Antibody replacements against SEL1L family member 3

The target is SEL1L family member 3, numbered sequentially, its residues unprefixed: CFSLNPCDSSFFSIFVIYFRHEALLHYVLAAEAGIEVSQTNLAHICEEKPELARRYLATNCVWRYYNFSISQINAPAFAYLKMGDFYYYGYQNHSKDLELSVRMYAKAALEGESQGFFNLALLMEEGNSIPPYILDHLEINRTLHSSNISILQELYQR

The starting antibody Fv has heavy (H:) and light (L:) chains, each numbered sequentially: VH: QVQLQESGPGLVKPSQTLSLTCTVSGGSSTNNLDDWSWIRQPPGKGLEWIGVIYFRRKTSYSPSLKSRVSISWDTSKNQFSLKLSSVTPADTAVYYCARTGDNSLSGDLGYWGQGTMVTVSS VL: QSALTQPPSVSGTPGQSVTISCAGANNDVGSYDYVSWYQQLPGTAPKLMIYKVSTRPSGIPDRFSGSKSGNTASLTISGLQAEDEADYYCASYQSGGRTVFGTGTKLTVL

A model of the two together, with the target as the first chain:
């Protein structure tokens, strides 16, 4: 048992705290060297263990490492969904940016992630337009869809 | 800080395949929505778009070159390549690789390589 | 695919304003929401000057401005300087992931 669970022995607590500190250092070194798996893992740790992140990492570590991850060619679709949400709602000192939110959800959709298509449809229902560049990347034929309603229907069906 | 550099032979004989590589480097990359394009410019003439590879493996090519062109990405080397088959002297040009600009949703080409001259001559 | 039409050349004197036009043959500029402009100095790669019709990338002087009316986009360079002498290309994003370049305009600063 560890930090979120009160069952504990002092030896295991000290060892696990030391091991987690050492693992965080290795994740940071690899993430800063551009290793995508380390970036995603570190972002998850920052998000799931905010007290550990606050103590040993930068105050914006969730944003920093998801943002690094989406810059990598092999970024997982989940990282795009997270950054899409961050741009949609705003995150810490980072303002909303609906254009970037659309771009992130589009990347998730390009990976075959149906949540990306669904989130784009929700943005359209809220009155946001999806740029033609994005629709073309998603292989939505703009000449066949002369209205937002038919584009919405295709996005939801995907 | 993204930087692009073309490489490949400067002289190619007619009927052979022109093969160029664009090496991508830089201190930090932007997001992975970027498109990676090849453009050429014959001497004294204008810019001609050849094609694009975007996210992983999807491609689109100029209709006039589509039967002879392929663009591919090598993830392990962070490079993308152009192959243009059955070349003629009309394919003589400076060849550029390019990437879409930061955070743009417009398809604009914000980053360009220096260009490499390819001459097709017997 | 057909090139966007630009005048072959334009000229001006230092301090003057010049405008370079970019027109599509079949409403190409008016049918697509995104037009960009590139400056190409002799012997160098093109440099993005304007995107999304009128937006300047960071580092581009505000004397470069873009606009669109109907099927014609325009690049206006005010306060013309000697270093503005270059070739200028417009480009339009077309459906199917294509980029179509204009025919190019040589700007001469007298």
């Amino acid at each position: 048992c560890f930090s979120l669970n009160p069952c504990d022995s002092s030896f295991f607590s000290i060892f696990v705290i030391y091991f987690r500190h050492e693992a965080l250092l290795h994740y940071v070194l690899a993430a800063e060297a551009g290793i995508e798996v380390s970036q995603t893992n570190l972002a998850h740790i920052c998000e799931e263990k905010p007290e550990l992140a606050r103590r040993y990492l930068a105050t914006n570590c969730v944003w920093r490492y998801y943002n690094f991850s989406i810059s990598q060619i092999n970024a997982p679709a989940f990282a795009y969904l997270k950054m899409g949400d961050f741009y949609y709602y705003g995150y810490q000192n980072h303002s909303k940016d609906l254009e970037l939110s659309v771009r992130m959800y589009a990347k998730a959709a390009l990976e075959g992630e149906s949540q990306g298509f669904f989130n784009l449809a929700l943005l359209m229902e809220e009155g946001n337009s999806i740029p033609p560049y994005i629709l073309d990347h998603l292989e939505i034929n703009r000449t066949l869809h002369s209205s937002n309603i038919s584009i919405l229907q295709e996005l939801y069906q995907r | 800080q993204v930087q692009l550099q073309e490489s490949g032979p400067g002289l190619v004989k007619p009927s052979q395949t022109l093969s160029l590589t664009c090496t991508v480097s830089g201190g930090s990359s932007t997001n992975n929505l970027d498109d990676w394009s090849w453009i050429r410019q014959p001497p004294g003439k204008g810019l001609e778009w050849i094609g694009v590879i975007y996210f992983r493996r999807k491609t689109s090519y100029s209709p006039s070159l589509k039967s002879r062109v392929s663009i591919s990405w090598d993830t392990s080397k962070n490079q993308f390549s152009l192959k243009l088959s059955s070349v003629t002297p009309a394919d003589t040009a400076v060849y550029y690789c390019a990437r879409t600009g930061d955070n743009s949703l417009s398809g604009d080409l914000g980053y360009w390589g220096q260009g490499t001259m390819v001459t097709v001559s017997s | 695919q057909s090139a966007l039409t630009q005048p072959p050349s334009v000229s001006g004197t230092p301090g003057q304003s010049v405008t370079i036009s970019c027109a599509g043959a079949n409403n190409d500029v008016g049918s697509y929401d995104y037009v960009s402009w590139y400056q190409q100095l002799p012997g160098t790669a093109p440099k993005l000057m304007i995107y999304k019709v009128s937006t300047r990338p960071s580092g581009i002087p505000d004397r470069f401005s873009g606009s669109k009316s109907g099927n014609t986009a325009s690049l206006t360079i005010s306060g013309l300087q000697a270093e503005d002498e270059a070739d200028y290309y417009c480009a339009s994003y077309q459906s199917g992931g294509r980029t179509v370049f204009g025919t190019g305009t040589k700007l001469t600063v007298l």

All structures and binding effects here are computational predictions, not experimental measurements.

1. What does H:Asp34Tyr do to the starting design? The mutant is a poorer predicted binder, so the start remains the running best. H:Asp34, in CDR-H1, forms a salt bridge with target Arg103, which a bulky, uncharged tyrosine cannot reproduce. Losing that pairing may be the cause, though the mutant cannot be placed reliably on the target.

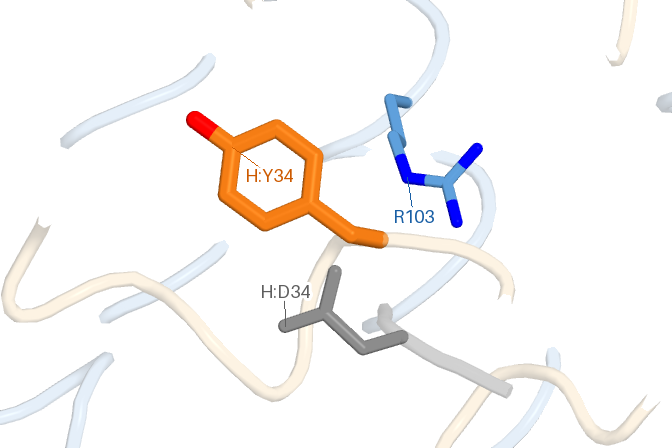
H:Asp34Tyr beside target Arg103, with the old side chain gray, the new one orange and the target blue. These views use one predicted model apiece and draw its polar contacts as dashes; the discussion ignores those that don't recur across predictions.

2. How do H:Asn32Ile and L:Asp33Val fare together? They are predicted to weaken binding and are dropped. H:Asn32 lies against Tyr80 and Lys107, hydrogen bonding to the latter through its backbone, while L:Asp33 only grazes Pro132. Both replacements trade a polar side chain for a branched, nonpolar one, but with the mutant's position uncertain, the contacts cannot explain the result.

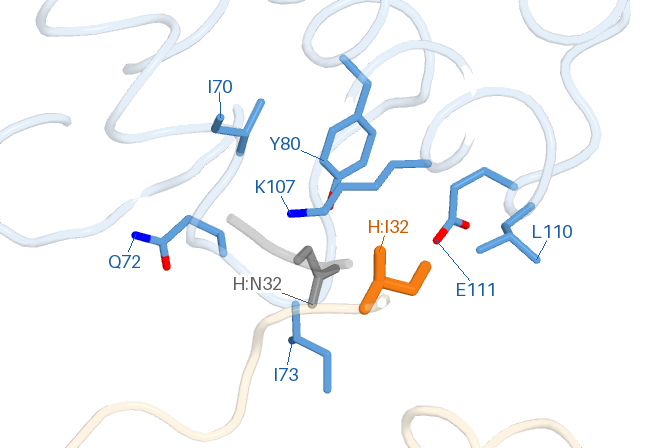
H:Asn32Ile with nearby target residues, including Tyr80 and Lys107.

3. What happens with L:Tyr34Trp and L:Tyr93Gln? Predicted binding weakens, and the running best stands. L:Tyr34, in CDR-L1, rests on Pro131 and Pro132. L:Tyr93, in CDR-L3, packs against Tyr133 and Asp136 and hydrogen bonds to that aspartate. No dependable pose emerges, so crowding by tryptophan and lost ring packing with glutamine are only possibilities.

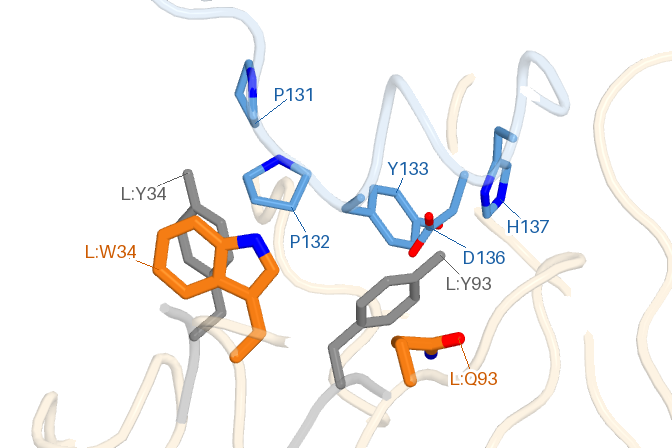
L:Tyr34Trp and L:Tyr93Gln near target Pro131, Pro132, Tyr133 and Asp136.

4. How does H:Leu105Trp compare? Predicted binding is about the same, and leucine stays. Either side chain at this CDR-H3 position packs on Glu99, Arg103, Pro131 and Ile134, and tryptophan adds a hydrogen bond to Glu99. Elsewhere, L:Tyr32 gains contact with Arg142 while H:Leu33 loses Arg103. The site seems to accept a larger hydrophobic group without rewarding it.

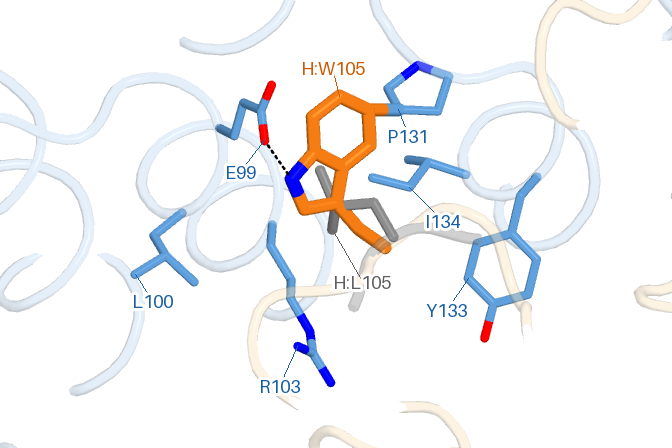
H:Leu105Trp among target Glu99, Arg103, Pro131 and Ile134.

5. What comes of H:Gly107Asp with L:Tyr93Lys? This mutant is a poorer predicted binder and is set aside. H:Gly107 just brushes Tyr133, and aspartate adds bulk and charge there. Lysine could in principle pair with Asp136, but gives up the ring that L:Tyr93 lays against Tyr133. The modelled complex is too uncertain to show which change matters.

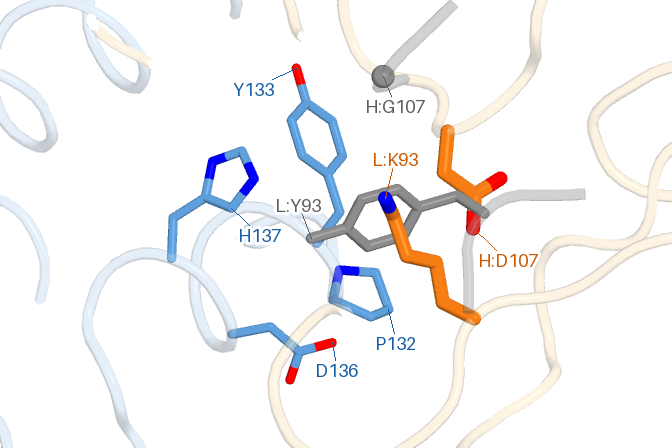
H:Gly107Asp and L:Tyr93Lys near target Tyr133 and Asp136.

6. What about H:Asp35Gln and H:Gly101Trp? The pair is predicted to weaken binding greatly and is discarded. H:Asp35 hydrogen bonds to Tyr133 and His137, whereas H:Gly101 has no lasting target contact. The longer, neutral glutamine might disturb those bonds, or tryptophan might distort CDR-H3; there is no trustworthy pose to decide between them.

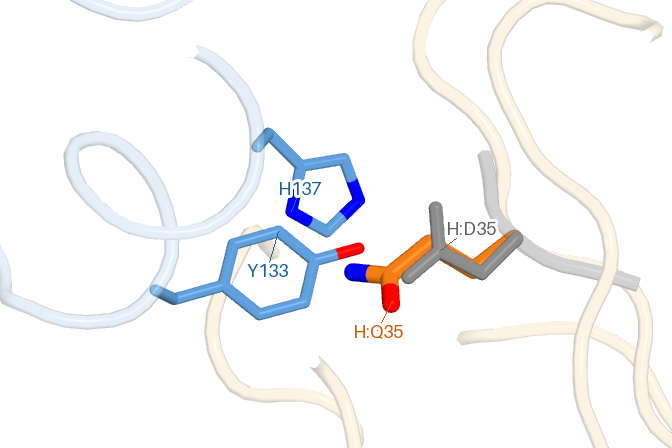
H:Asp35Gln near target Tyr133 and His137, with the mutant laid onto the earlier design's pose.

7. What is the effect of H:Tyr54Phe? It gives a better predicted binder, which becomes the running best. This CDR-H2 ring packs on His137 before and after, and L:Tyr93 gains contact with Pro132. The replacement removes only a hydroxyl that made no hydrogen bond to the target, suggesting that a nonpolar ring suits this spot better.

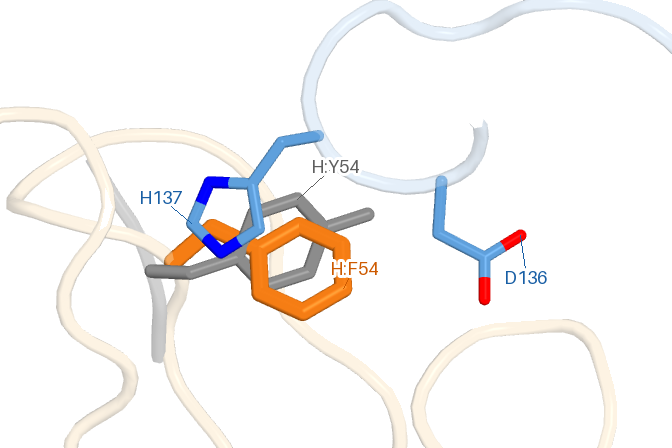
H:Tyr54Phe near target Asp136 and His137, with the previous binder laid onto the mutant's pose.

8. Where do L:Ser31Ala and L:Thr99Trp lead? They are predicted to strengthen binding, and both join the running best. Neither original residue holds steady contact with the target; afterwards L:Ala31 skims Leu144 and L:Trp99 still makes no stable contact. L:Tyr32 now packs on Leu144 and H:Asn32 gains a hydrogen bond to Lys107, while H:Asp35 loses its bond to His137 and H:Leu105 leaves Pro131. The benefit may be indirect and cannot be assigned to either replacement.

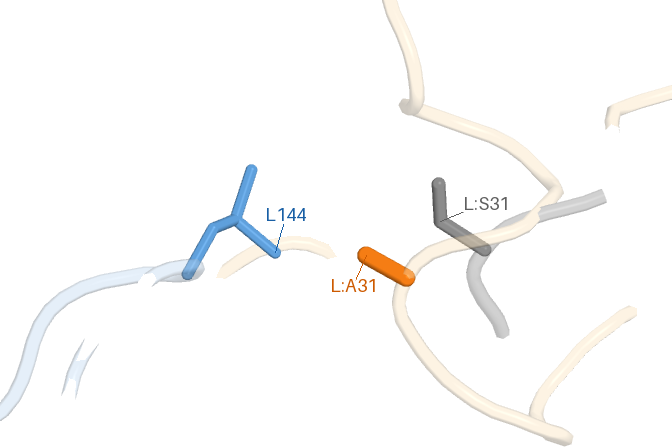
L:Ser31Ala beside target Leu144.

9. How does the running best respond to H:Asp34His and L:Ser95Ala? The mutant is a poorer predicted binder, so neither is kept. By now H:Asp34 only grazes Arg103, Tyr133 and His137, and histidine retains just the touch on Arg103. L:Ser95 and its replacement both brush Asp136 and Arg142. The antibody shifts, with CDR-H1 trading hydrogen bonds to Lys107 for bonds to Asn67 and the Ile70 backbone. Negative charge near Arg103 may still help, but these slight contacts explain little.

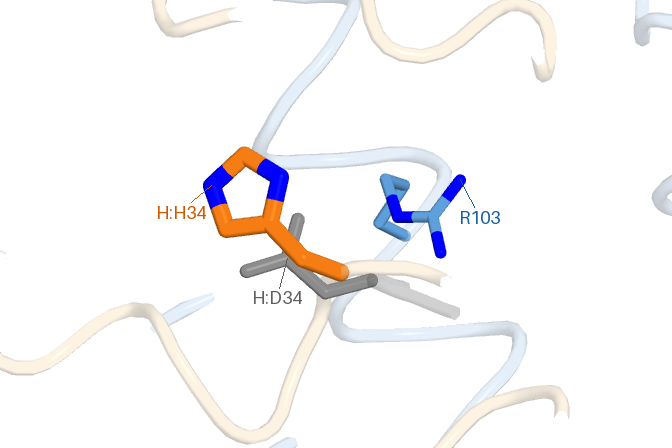
H:Asp34His beside target Arg103, with the previous binder laid onto the mutant's pose.

10. What follows from H:Leu33Ile with L:Tyr93Arg? Predicted binding is far weaker, leaving the running best unchanged. H:Leu33 packs on Arg103, Ala106, Lys107, Leu110, Ile134 and His137, with backbone hydrogen bonds to Tyr133 and His137. In the shifted pose, isoleucine lies against Tyr80, Arg103, Met104 and Lys107 instead, its backbone bonding to Arg103. L:Arg93 forms a salt bridge with Asp136 but loses tyrosine's packing on Pro132. The new charge pair apparently cannot offset the lost hydrophobic contacts.

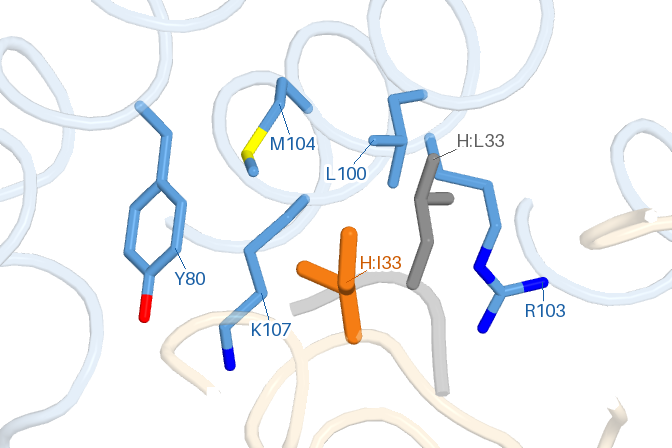
H:Leu33Ile near target Tyr80, Arg103, Met104 and Lys107, with the previous binder laid onto the mutant's pose.

11. And if H:Leu33Thr is combined with H:Phe55Met? This mutant is a far better predicted binder and becomes the running best. The pose shifts, placing H:Thr33 against Tyr80, Met104 and Lys107. H:Phe55 had by now no steady target contact, but H:Met55 packs on Arg103, Ala106, Lys107 and Leu110 and hydrogen bonds to Lys107 through its backbone. H:Ser29 gains a bond to Asn67, and H:Thr30 moves from Ile73 to Leu100 and Met104. Flexible methionine plausibly covers the surface that leucine vacates, though neither replacement is tested alone.

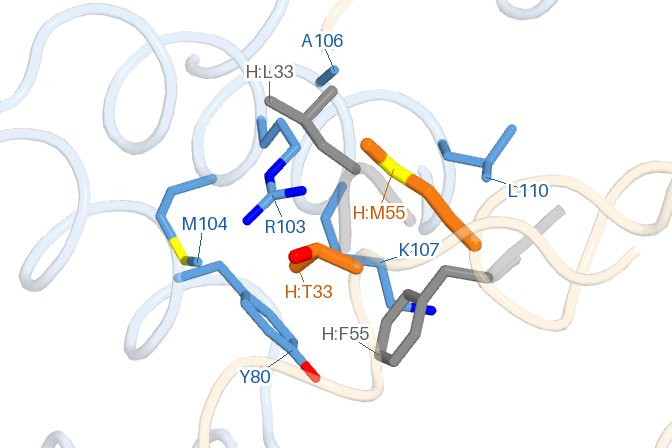
H:Leu33Thr and H:Phe55Met near target Tyr80, Met104, Lys107 and Leu110, with the previous binder laid onto the mutant's pose.

12. What does H:Lys58Asn bring? Predicted binding is essentially unchanged, and lysine is retained. H:Lys58, in CDR-H2, packs on His137 and Glu139 and forms a salt bridge with the glutamate. The shorter, neutral asparagine hydrogen bonds to the His137 backbone instead, and the two polar interactions seem roughly interchangeable.

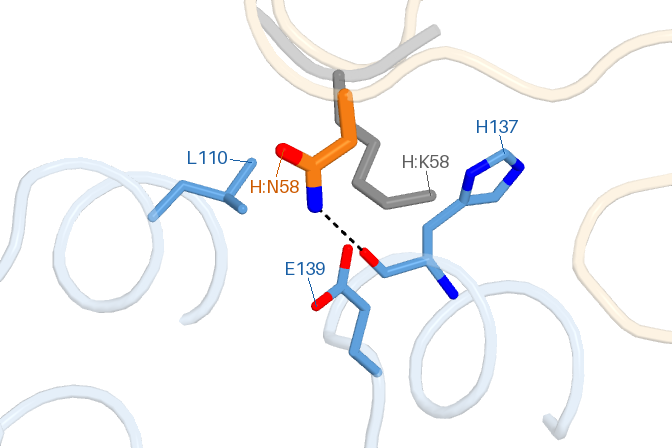
H:Lys58Asn near target His137 and Glu139.

13. How do H:Val52Asn and H:Met55Glu perform? Together they are predicted to weaken binding and are not carried forward. H:Val52 only skims Tyr133 and His137, whereas asparagine hydrogen bonds to Tyr133. H:Glu55 forms salt bridges with Arg103 and Lys107 but lacks methionine's packing on Ala106. Meanwhile H:Ser29 loses Asn67, and H:Thr30 loses Leu100 and Met104. The added polar bonds may not repay the lost packing and the cost of stripping water from polar groups.

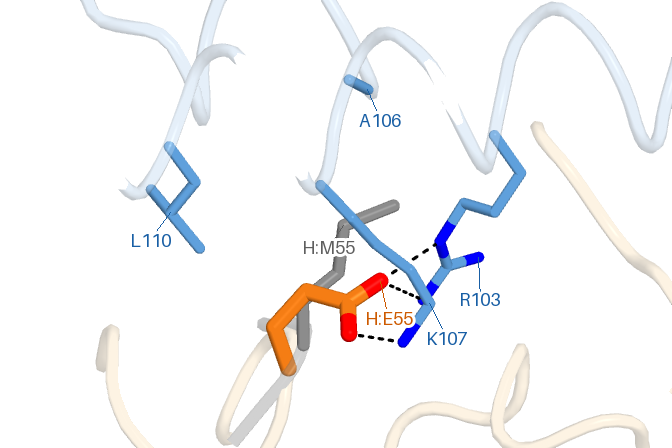
H:Met55Glu among target Arg103, Ala106, Lys107 and Leu110.

14. What results from H:Asp35Glu and L:Asn27Ser? The mutant is a much poorer predicted binder, and the running best holds. Glutamate still packs on Tyr133 but exchanges aspartate's hydrogen bond to it for a salt bridge with Arg103. L:Asn27 and serine alike barely reach Leu144. Despite some new contacts elsewhere, H:Ser29 and H:Thr30 again lose their partners. As with glutamine earlier, the longer side chain may fit poorly here, although both come with a second replacement.

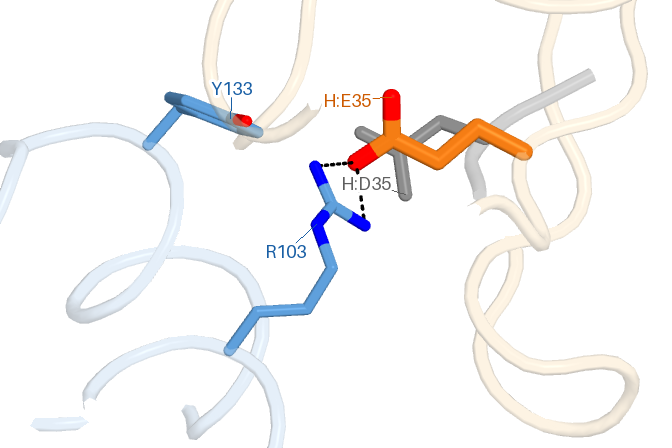
H:Asp35Glu near target Arg103 and Tyr133.

The overall best is mutant 11, a far better predicted binder than the start, with a confidently modelled interface. It carries H:Leu33Thr, H:Tyr54Phe, H:Phe55Met, L:Ser31Ala and L:Thr99Trp.

Its sequence is: VH: QVQLQESGPGLVKPSQTLSLTCTVSGGSSTNNTDDWSWIRQPPGKGLEWIGVIFMRRKTSYSPSLKSRVSISWDTSKNQFSLKLSSVTPADTAVYYCARTGDNSLSGDLGYWGQGTMVTVSS VL: QSALTQPPSVSGTPGQSVTISCAGANNDVGAYDYVSWYQQLPGTAPKLMIYKVSTRPSGIPDRFSGSKSGNTASLTISGLQAEDEADYYCASYQSGGRWVFGTGTKLTVL

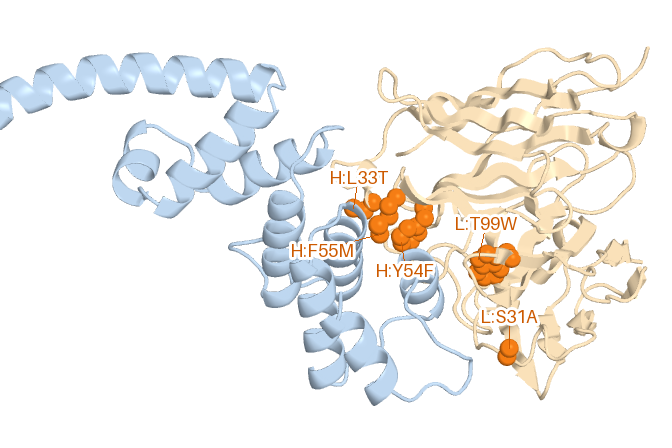
The whole final complex, with the target pale blue, the binder pale orange and side chains that differ from the start as orange spheres.

The predictions favor hydrophobic cover for the target's helices: flexible H:Met55 over Ala106, Lys107 and Leu110, the nonpolar ring of H:Phe54 against Leu110, Tyr133, Ile134 and His137, and leucine or tryptophan at H:105 near Pro131 and Ile134. Small H:Thr30 and H:Thr33 sit against Met104, while L:Tyr32, L:Tyr34 and L:Tyr93 gather around Pro132.

The favored polar contacts use short side chains, with H:Asp35 bonding to Tyr133, H:Asn32 to Tyr80 and H:Ser29 to Asn67. The hydroxyl-bearing L:Tyr93 bonds to Asp136. H:Arg57 and H:Lys58 pair with Glu111 and Glu139, though asparagine serves about as well at H:58.

The predictions argue against replacing H:Asp34, lengthening H:Asp35, giving up the L:Tyr93 ring or putting glutamate at H:55, with the caution that most of this evidence comes from paired replacements. On this target, a new salt bridge appears to be a poor trade for well-fitted packing.